A tryptophan on a helix, with loops rich in acidic and hydrophobic residues nearby, marks the binding site on this target, a DinB-like domain-containing protein from Sphingobacteriaceae. The binder is a nanobody, numbered sequentially along its chain rather than by an antibody scheme. Every structure and binding outcome here is a prediction, with no experimental measurement behind it.

Target sequence: MKTVGDVIHTEIETVVNGYPWYGSSVREILSQVDVRVVSERVGNAHSIKEILLHMTAWTEEVTARLRGNVASDPERGDWPDPSGYSWPDLTGLFQEAHSELKQAIAELREDQWDTFVSYEEDENPLITFRQTLTGLGQHHTYHLGQIAILNKQLSKTERL

Starting nanobody: QVQLVESGGGLVQAGGSLRLSCVVSGSVDSILKRGWYRQAPGKQRELVAAILAPFGPAYVDSVKGRFTISKDNAKKTVYLQMNSLKPEDTADYFCNLFWSGKEKGSVWGQGTQVTVSS

Predicted structure:
Amino acid sequence: MKTVGDVIHTEIETVVNGYPWYGSSVREILSQVDVRVVSERVGNAHSIKEILLHMTAWTEEVTARLRGNVASDPERGDWPDPSGYSWPDLTGLFQEAHSELKQAIAELREDQWDTFVSYEEDENPLITFRQTLTGLGQHHTYHLGQIAILNKQLSKTERL
Amino acid sequence: QVQLVESGGGLVQAGGSLRLSCVVSGSVDSILKRGWYRQAPGKQRELVAAILAPFGPAYVDSVKGRFTISKDNAKKTVYLQMNSLKPEDTADYFCNLFWSGKEKGSVWGQGTQVTVSS
């Protein structure tokens, strides 16, 4: 008796807070980040702080889309400036965004998962709420890989 | 002033392949959608494939498994790889960008003709 909503909730929660079969969750990796390096960049890559706030921003925008809003850039911006936030502030913001997403998932009826995301000026939209959630999980995993490698690289250069 | 220039169209036999390119000139803040549309004579323009930020590509059912949309941010280019082409794919193909950052906007290319002969 698993609904689509139950499957989606389980999948995104596993990615963020659970024990995915392919490796570490978002929460696990974020707990391992060396706070001394979170603002550092390698070349033109985004910093760990910037990546996490980017993930937060898009979690918030996906939540708005599930609630019927027309698709747009996140209210925070695509790559918001993390200056002025501590690392615990940023991890807290991400978890708050994820909690609100889970609430939006729980509010959807089963027949809403095949609803298309509304884009202004599109007469034949291509992506459903269900596909959007699959994409968000993939987006988290993609950026988590970036955070993990940056943490390893930058922590090796920290001394003493 | 954002402009799009499509290229790569042409005549190809059924079962063949083409790669369309859409070069973006000018500056766009944040792109929400990168799309390829097509329009056959006497028909409405239809969305074929799109890259929908922040996620990956989406496709209309008739081209799934045959067409692949991609981008190269360094070259400011959007691609459409079209494999296993069929005569019903014959159309003018148009690139479109939509953004909704500080100012919403949309821009279209002039199009590139694809003709698939049997």

In the starting model, the nanobody's CDR2 lies against the target's helices around Trp58 and reaches its loop at Tyr119 and Ile127. CDR1 meets the target's Ser72 and Asp73, while CDR3 and the framework add further loop contacts. Each round makes one substitution in the current lead, the best design so far.

## Round 1: L32F

What does L32F, in CDR1, do to the starting design? It is predicted to weaken binding. The binder's Leu32 packs against the target's Ser72, but with phenylalanine there the complex cannot be modelled with confidence. The rigid ring may be hard to accommodate in this design, though no reliable contacts show why. The starting design remains the lead.

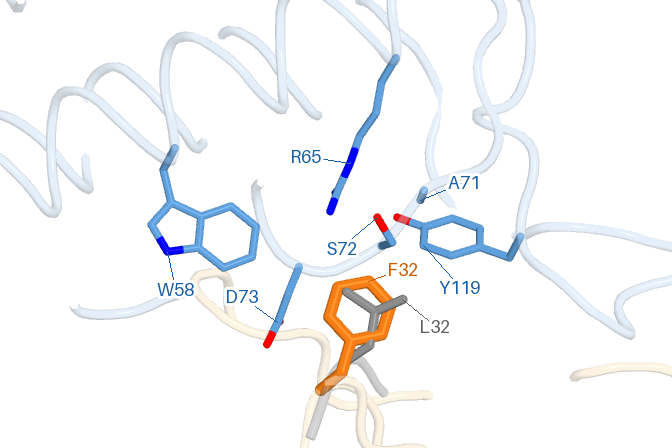
L32F near the target's Ser72 and Asp73, with the old side chain gray, the new one orange and target residues blue. Throughout, dashed lines are the polar contacts of just the one model drawn; the text goes by what most predictions agree on, which may be fewer bonds.

## Round 2: F98R

How does F98R in CDR3 fare? Predicted affinity decreases, and leucine-to-ring bulk aside, the lead is again unchanged. The binder's Phe98 only grazes the target's Glu120 and Glu121. Arginine could in principle pair with these acids, but the variant has no dependable pose, so nearby opposite charge is no guarantee of a gain.

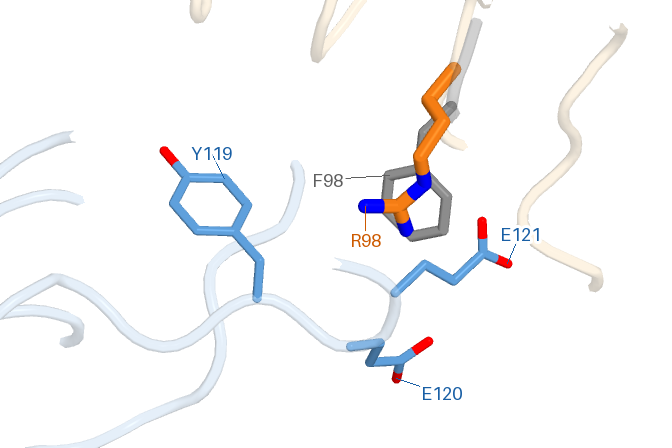
F98R beside the target's Tyr119, Glu120 and Glu121.

## Round 3: A53F

What follows from A53F in CDR2? The variant is predicted to bind much more tightly and becomes the current lead. The binder's Ala53 hardly reaches the target's Trp58, Arg65 and Tyr119. Phe53 packs against Trp58 and His139 and makes a backbone hydrogen bond to Arg65, suggesting that its ring fills an aromatic niche that alanine leaves empty.

Elsewhere, the binder's Leu32, Lys33 and Leu52 gain packing with the target's Trp58, Tyr119 and Ala71, respectively. The gain comes even though Lys33 loses its salt bridge to the target's Asp122 and the binder's Phe55 leaves Leu136.

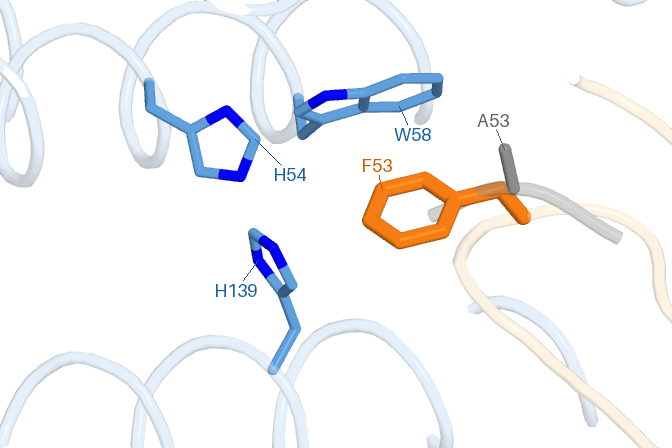
A53F with the target's His54, Trp58 and His139.

## Round 4: F55L

Does F55L, also in CDR2, change the picture? Predicted binding is weaker, so Phe55 stays. Both side chains touch the target's Ile127 and Gln131, but leucine trades Gly135 for Thr132. Glycine leaves the helix surface exposed, and a flat ring probably covers it better than a branched chain.

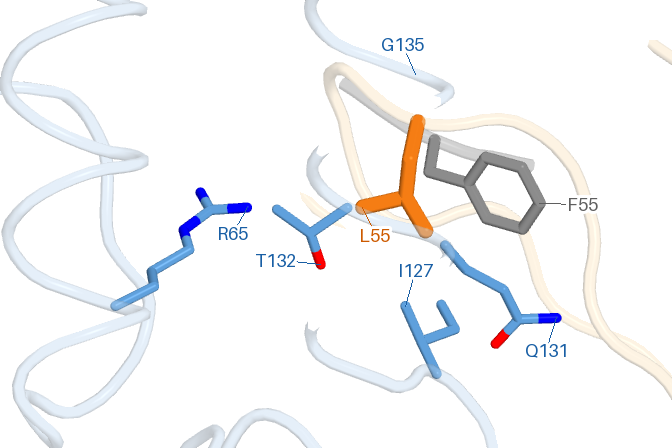
F55L among the target's Ile127, Gln131, Thr132 and Gly135.

## Round 5: L52D

What is the effect of L52D in CDR2? It is predicted to be strongly deleterious and is dropped. The binder's Leu52 rests on the target's Ala71, Val117 and Ile127, all nonpolar. The aspartate variant cannot be placed reliably, plausibly because burying a charge there costs water contacts that nothing replaces.

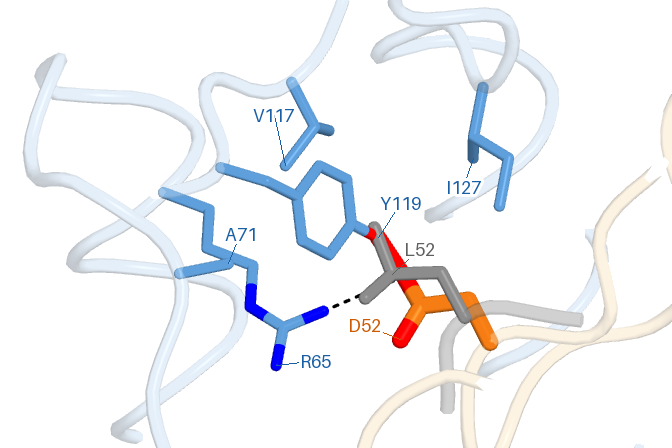
L52D with the target's Ala71, Val117, Tyr119 and Ile127.

## Round 6: F55Y

How does F55Y compare with the current lead? Predicted affinity increases, and the substitution joins A53F. The binder's Tyr55 keeps the packing against the target's Ile127, Gln131 and Gly135 and extends it to Thr134. No new hydrogen bond appears, so the benefit may come from retaining the ring while lengthening its reach.

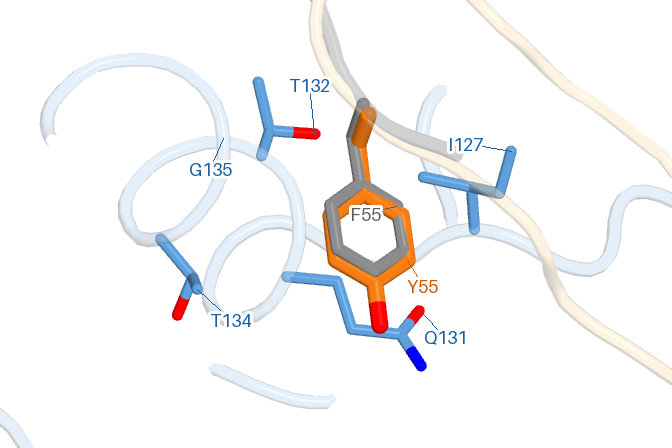
F55Y beside the target's Ile127, Gln131, Thr134 and Gly135.

## Round 7: A58T

What happens with A58T, farther along CDR2? This variant is predicted to bind more weakly, and alanine is kept. The binder's Ala58 touches the target's Leu126 and Ile127, whereas threonine holds only Ile127. The binder's Ser106 also loses a hydrogen bond to the target's Glu121. A branched, polar side chain seems to fit this hydrophobic spot less well.

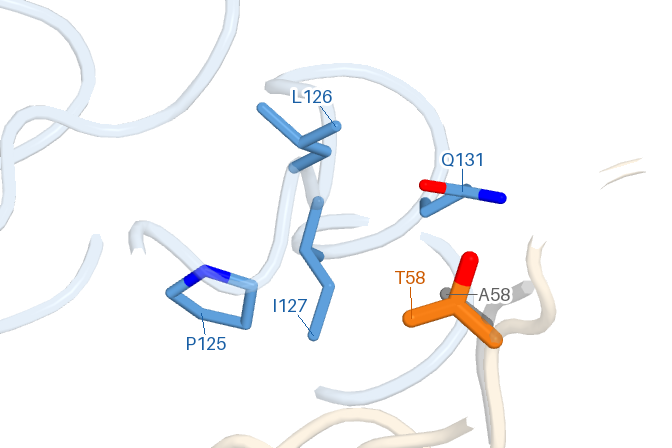
A58T next to the target's Leu126 and Ile127.

## Round 8: I51Y

Does I51Y in CDR2 matter? It is predicted to be neutral and is not adopted. Either side chain merely brushes the target's Ile127. The binder's Phe98 gains packing with the target's Tyr119, while Pro54 loses the target's Trp58 and Ser106 loses its bond to Glu121. These changes may roughly cancel.

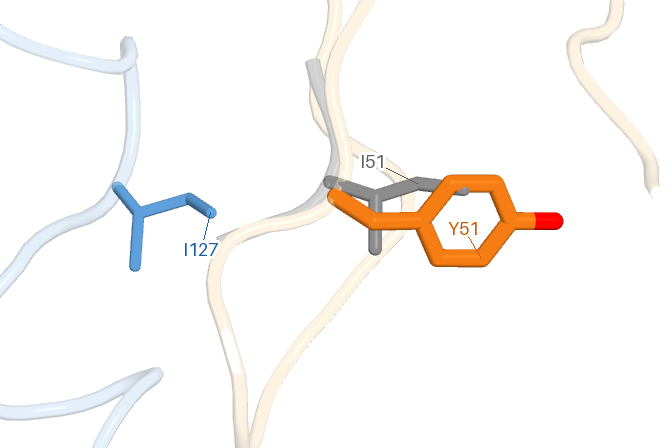
I51Y near the target's Ile127.

## Round 9: F53I

What does F53I do? Predicted affinity decreases sharply, so Phe53 remains. The binder's ring packs against the target's Trp58 and His139, and with isoleucine no trustworthy pose emerges. Hydrophobicity alone appears insufficient, perhaps because a shorter, branched chain cannot match the ring's reach and flat face.

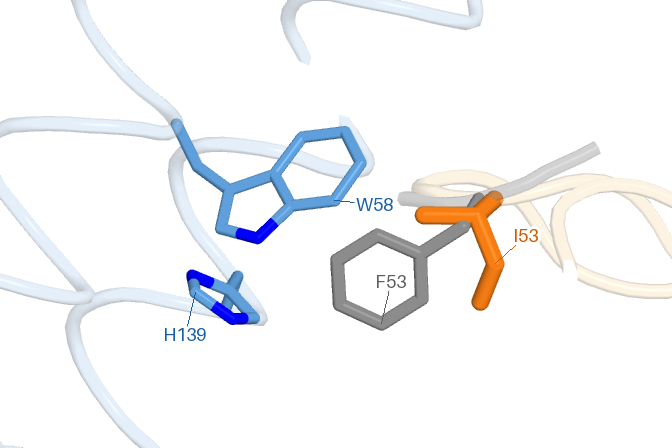
F53I with the target's Trp58 and His139.

## Round 10: P54V

How does the CDR2 substitution P54V turn out? It is predicted to weaken binding greatly and is discarded. The binder's Pro54 contacts the target's Trp58, Val62 and Gly135, and valine swaps Gly135 for Thr132. The binder's Leu52 also loses the target's Val117, and Tyr55 loses Gly135. Proline restricts the backbone, so it may hold these neighbors in place.

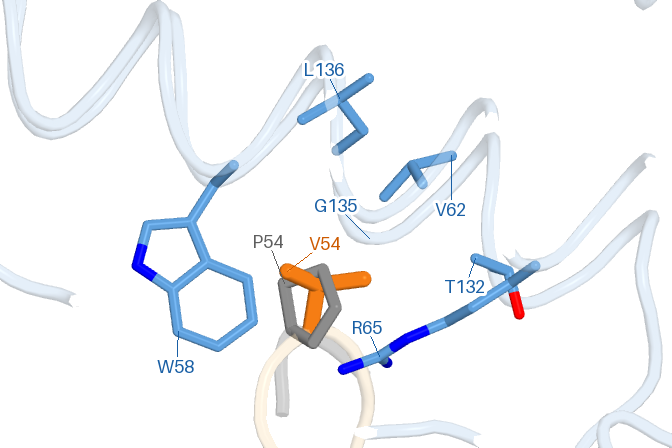
P54V among the target's Trp58, Val62, Thr132 and Gly135.

## Round 11: F53H

What comes of F53H? Predicted binding is far weaker, and the current lead stands. The binder's His53 still meets the target's Trp58 but loses His139, and its backbone hydrogen bond moves from Arg65 to Tyr119 as the pose shifts.

The binder's Leu32 moves from the target's Trp58 to Tyr119, Leu52 gains Leu126, and Tyr55 hydrogen-bonds to Arg65. Meanwhile, the binder's Lys33 loses Tyr119 and Ser30 loses its bond to the target's Asp78. A smaller, more polar ring apparently cannot anchor the loop as phenylalanine does.

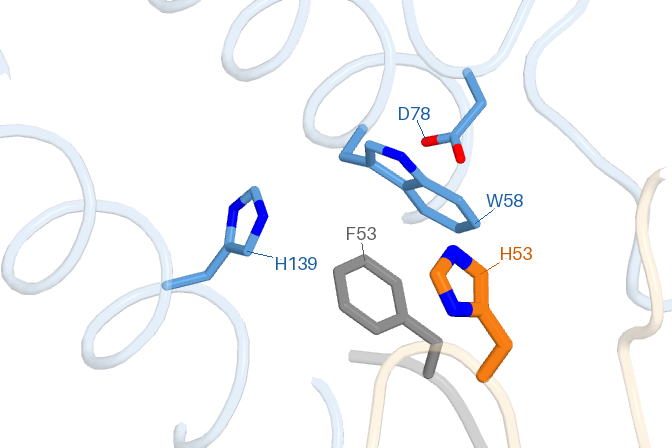
F53H with the target's Trp58, Asp78 and His139.

## Round 12: P54N

And what of P54N? The variant is predicted to bind much more weakly and is set aside. Its pose is too uncertain to interpret. Asparagine would loosen the binder's backbone and bring a polar amide to the target's Trp58 and Val62, either of which could contribute.

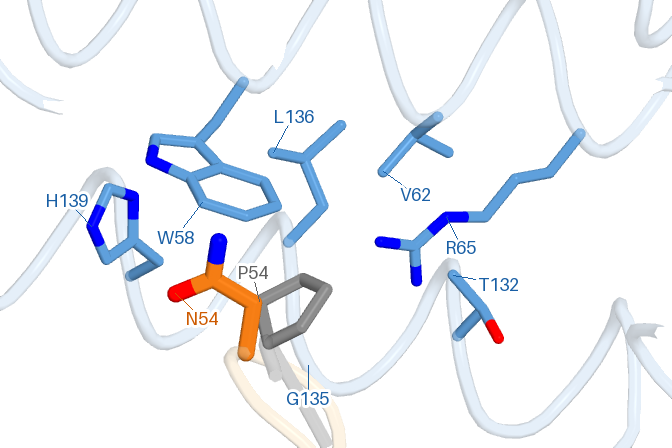
P54N laid onto the earlier design's pose, near the target's Trp58, Val62 and Gly135.

## Round 13: L32F

What does L32F do now that the lead carries A53F and F55Y? It is predicted to strengthen binding and is carried forward. The binder's Leu32 touches the target's Trp58 and Ser72, while Phe32 lies against Ser72 and Asp73. The binder's Pro54 exchanges the target's Trp58 for Leu136, Tyr55 loses Thr134, and Ser30 loses its hydrogen bond to Asp73.

These contacts do not clearly explain the gain. The reversal from round 1 shows that context matters: the altered CDR2 may seat the nanobody so that the ring fits.

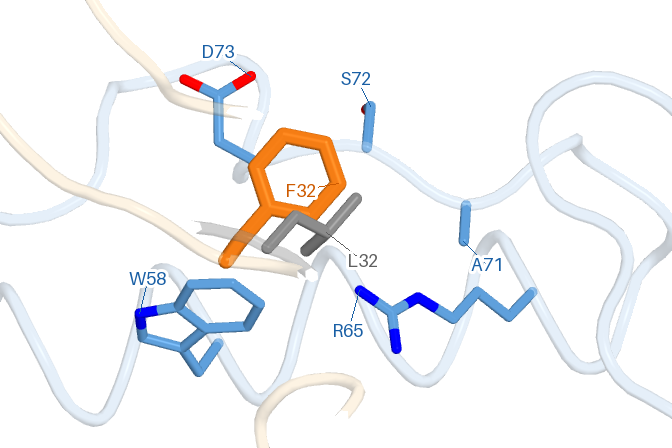
L32F with the target's Trp58, Ser72 and Asp73.

## Round 14: G101A

What difference does G101A make in CDR3? Predicted affinity is essentially unchanged, so glycine stays. The binder's Gly101 skims the target's Asp73, and alanine makes a backbone hydrogen bond to it. The binder's Phe32 gains the target's Ala71, but Ser100 stops packing against Asp73, suggesting an even trade.

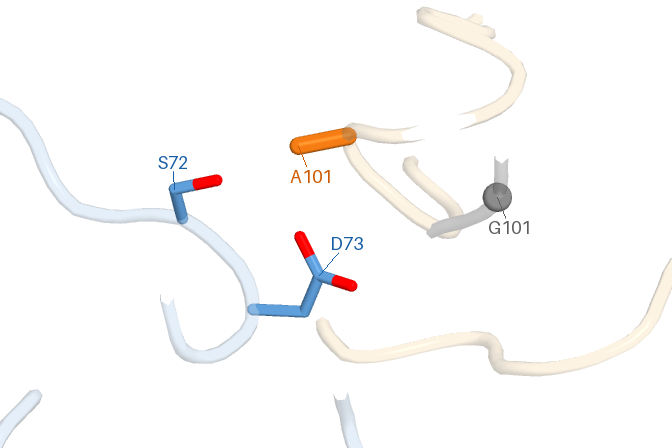
G101A by the target's Ser72 and Asp73, with the old binder laid onto the new pose.

## Round 15: A50F

How does A50F, at the start of CDR2, fare? Predicted affinity decreases steeply, and alanine is retained. The binder's Ala50 scarcely touches the target's Tyr119, Leu126 and Ile127, while phenylalanine packs against them all. The binder's Ser30, Pro54 and Phe98 also gain contacts with the target's Asp73, Trp58 and Glu121, respectively.

However, the framework's Leu47 loses its backbone hydrogen bond to the target's Asn124. The ring may wedge that target loop away, so more contacts need not mean a better fit.

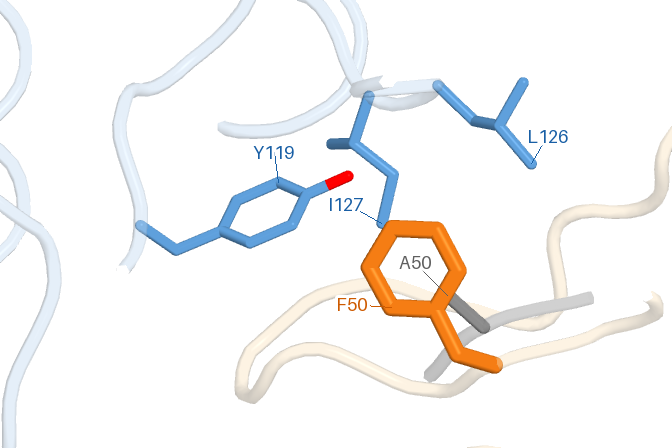
A50F against the target's Tyr119, Leu126 and Ile127.

## Round 16: P54I

What is the result of P54I? It is predicted to be highly deleterious, and proline stays. The binder's Pro54 now sits against the target's Val62, Gly135 and Leu136. Isoleucine gives no reliable pose despite being nonpolar, which is consistent with a need for proline's compact shape and constrained backbone.

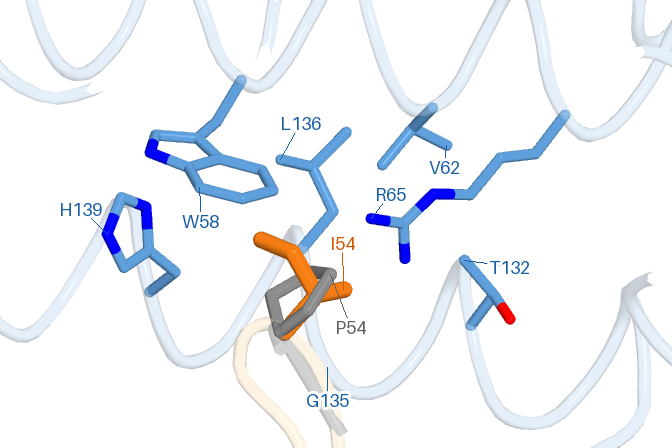
P54I among the target's Val62, Gly135 and Leu136.

## Round 17: P54N

How does P54N behave with Phe32 in the binder? Predicted binding is again much weaker, leaving the lead unchanged. No credible pose replaces proline's packing against the target's Val62, Gly135 and Leu136. Polar and nonpolar replacements alike lose ground, which points to proline's geometry.

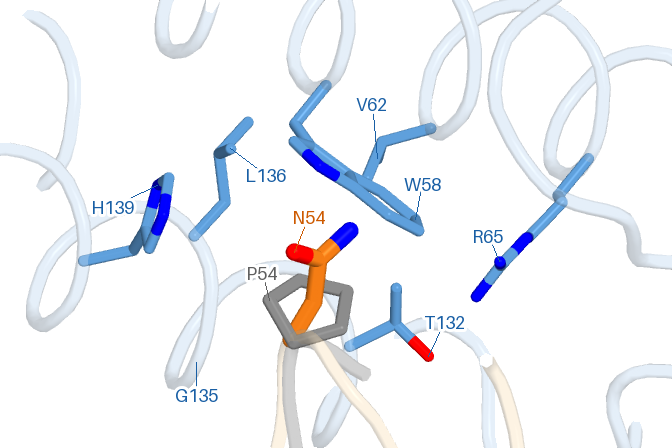
P54N laid onto the earlier design's pose, beside the target's Val62, Gly135 and Leu136.

## The final design

The best design combines L32F, A53F and F55Y. It is predicted to bind far more tightly than the start, and its interface is modelled with confidence.

Final nanobody: QVQLVESGGGLVQAGGSLRLSCVVSGSVDSIFKRGWYRQAPGKQRELVAAILFPYGPAYVDSVKGRFTISKDNAKKTVYLQMNSLKPEDTADYFCNLFWSGKEKGSVWGQGTQVTVSS

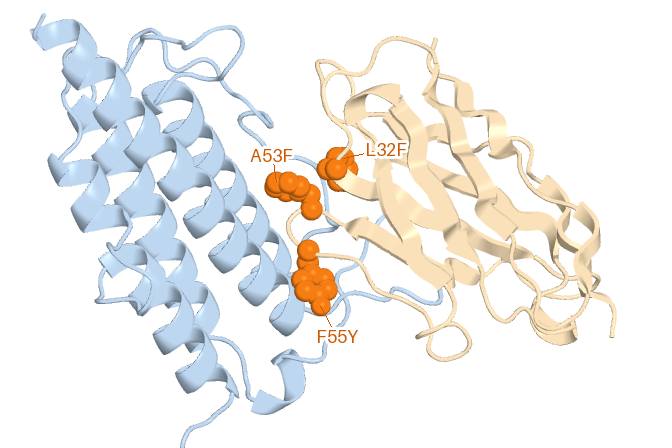
The whole final complex, with the target pale blue, the binder pale orange and side chains that differ from the start as orange spheres.

The predictions favor a binder built around CDR2. They call for phenylalanine at 53 against the target's Trp58 and His139, proline at 54 against Val62, Gly135 and Leu136, and an aromatic ring at 55, preferably tyrosine, against Ile127 and Gln131. Binder position 52 suits a nonpolar residue such as leucine, while 50 and 58 do best as alanine beside the target's Leu126 and Ile127.

Phenylalanine at binder position 32, over the target's Ser72 and Asp73, is favored only with the altered CDR2. Hydrogen bonds from the binder's Ser30, Tyr37 and Leu47 backbone to the target's Asp78, Asp122 and Asn124 support the modelled interface, and the changes tried at 51 and 101 matter little. The predictions argue against aspartate at 52, arginine at 98, a bulky ring at 50, threonine at 58, leucine at 55, and every tested replacement for Phe53 or Pro54.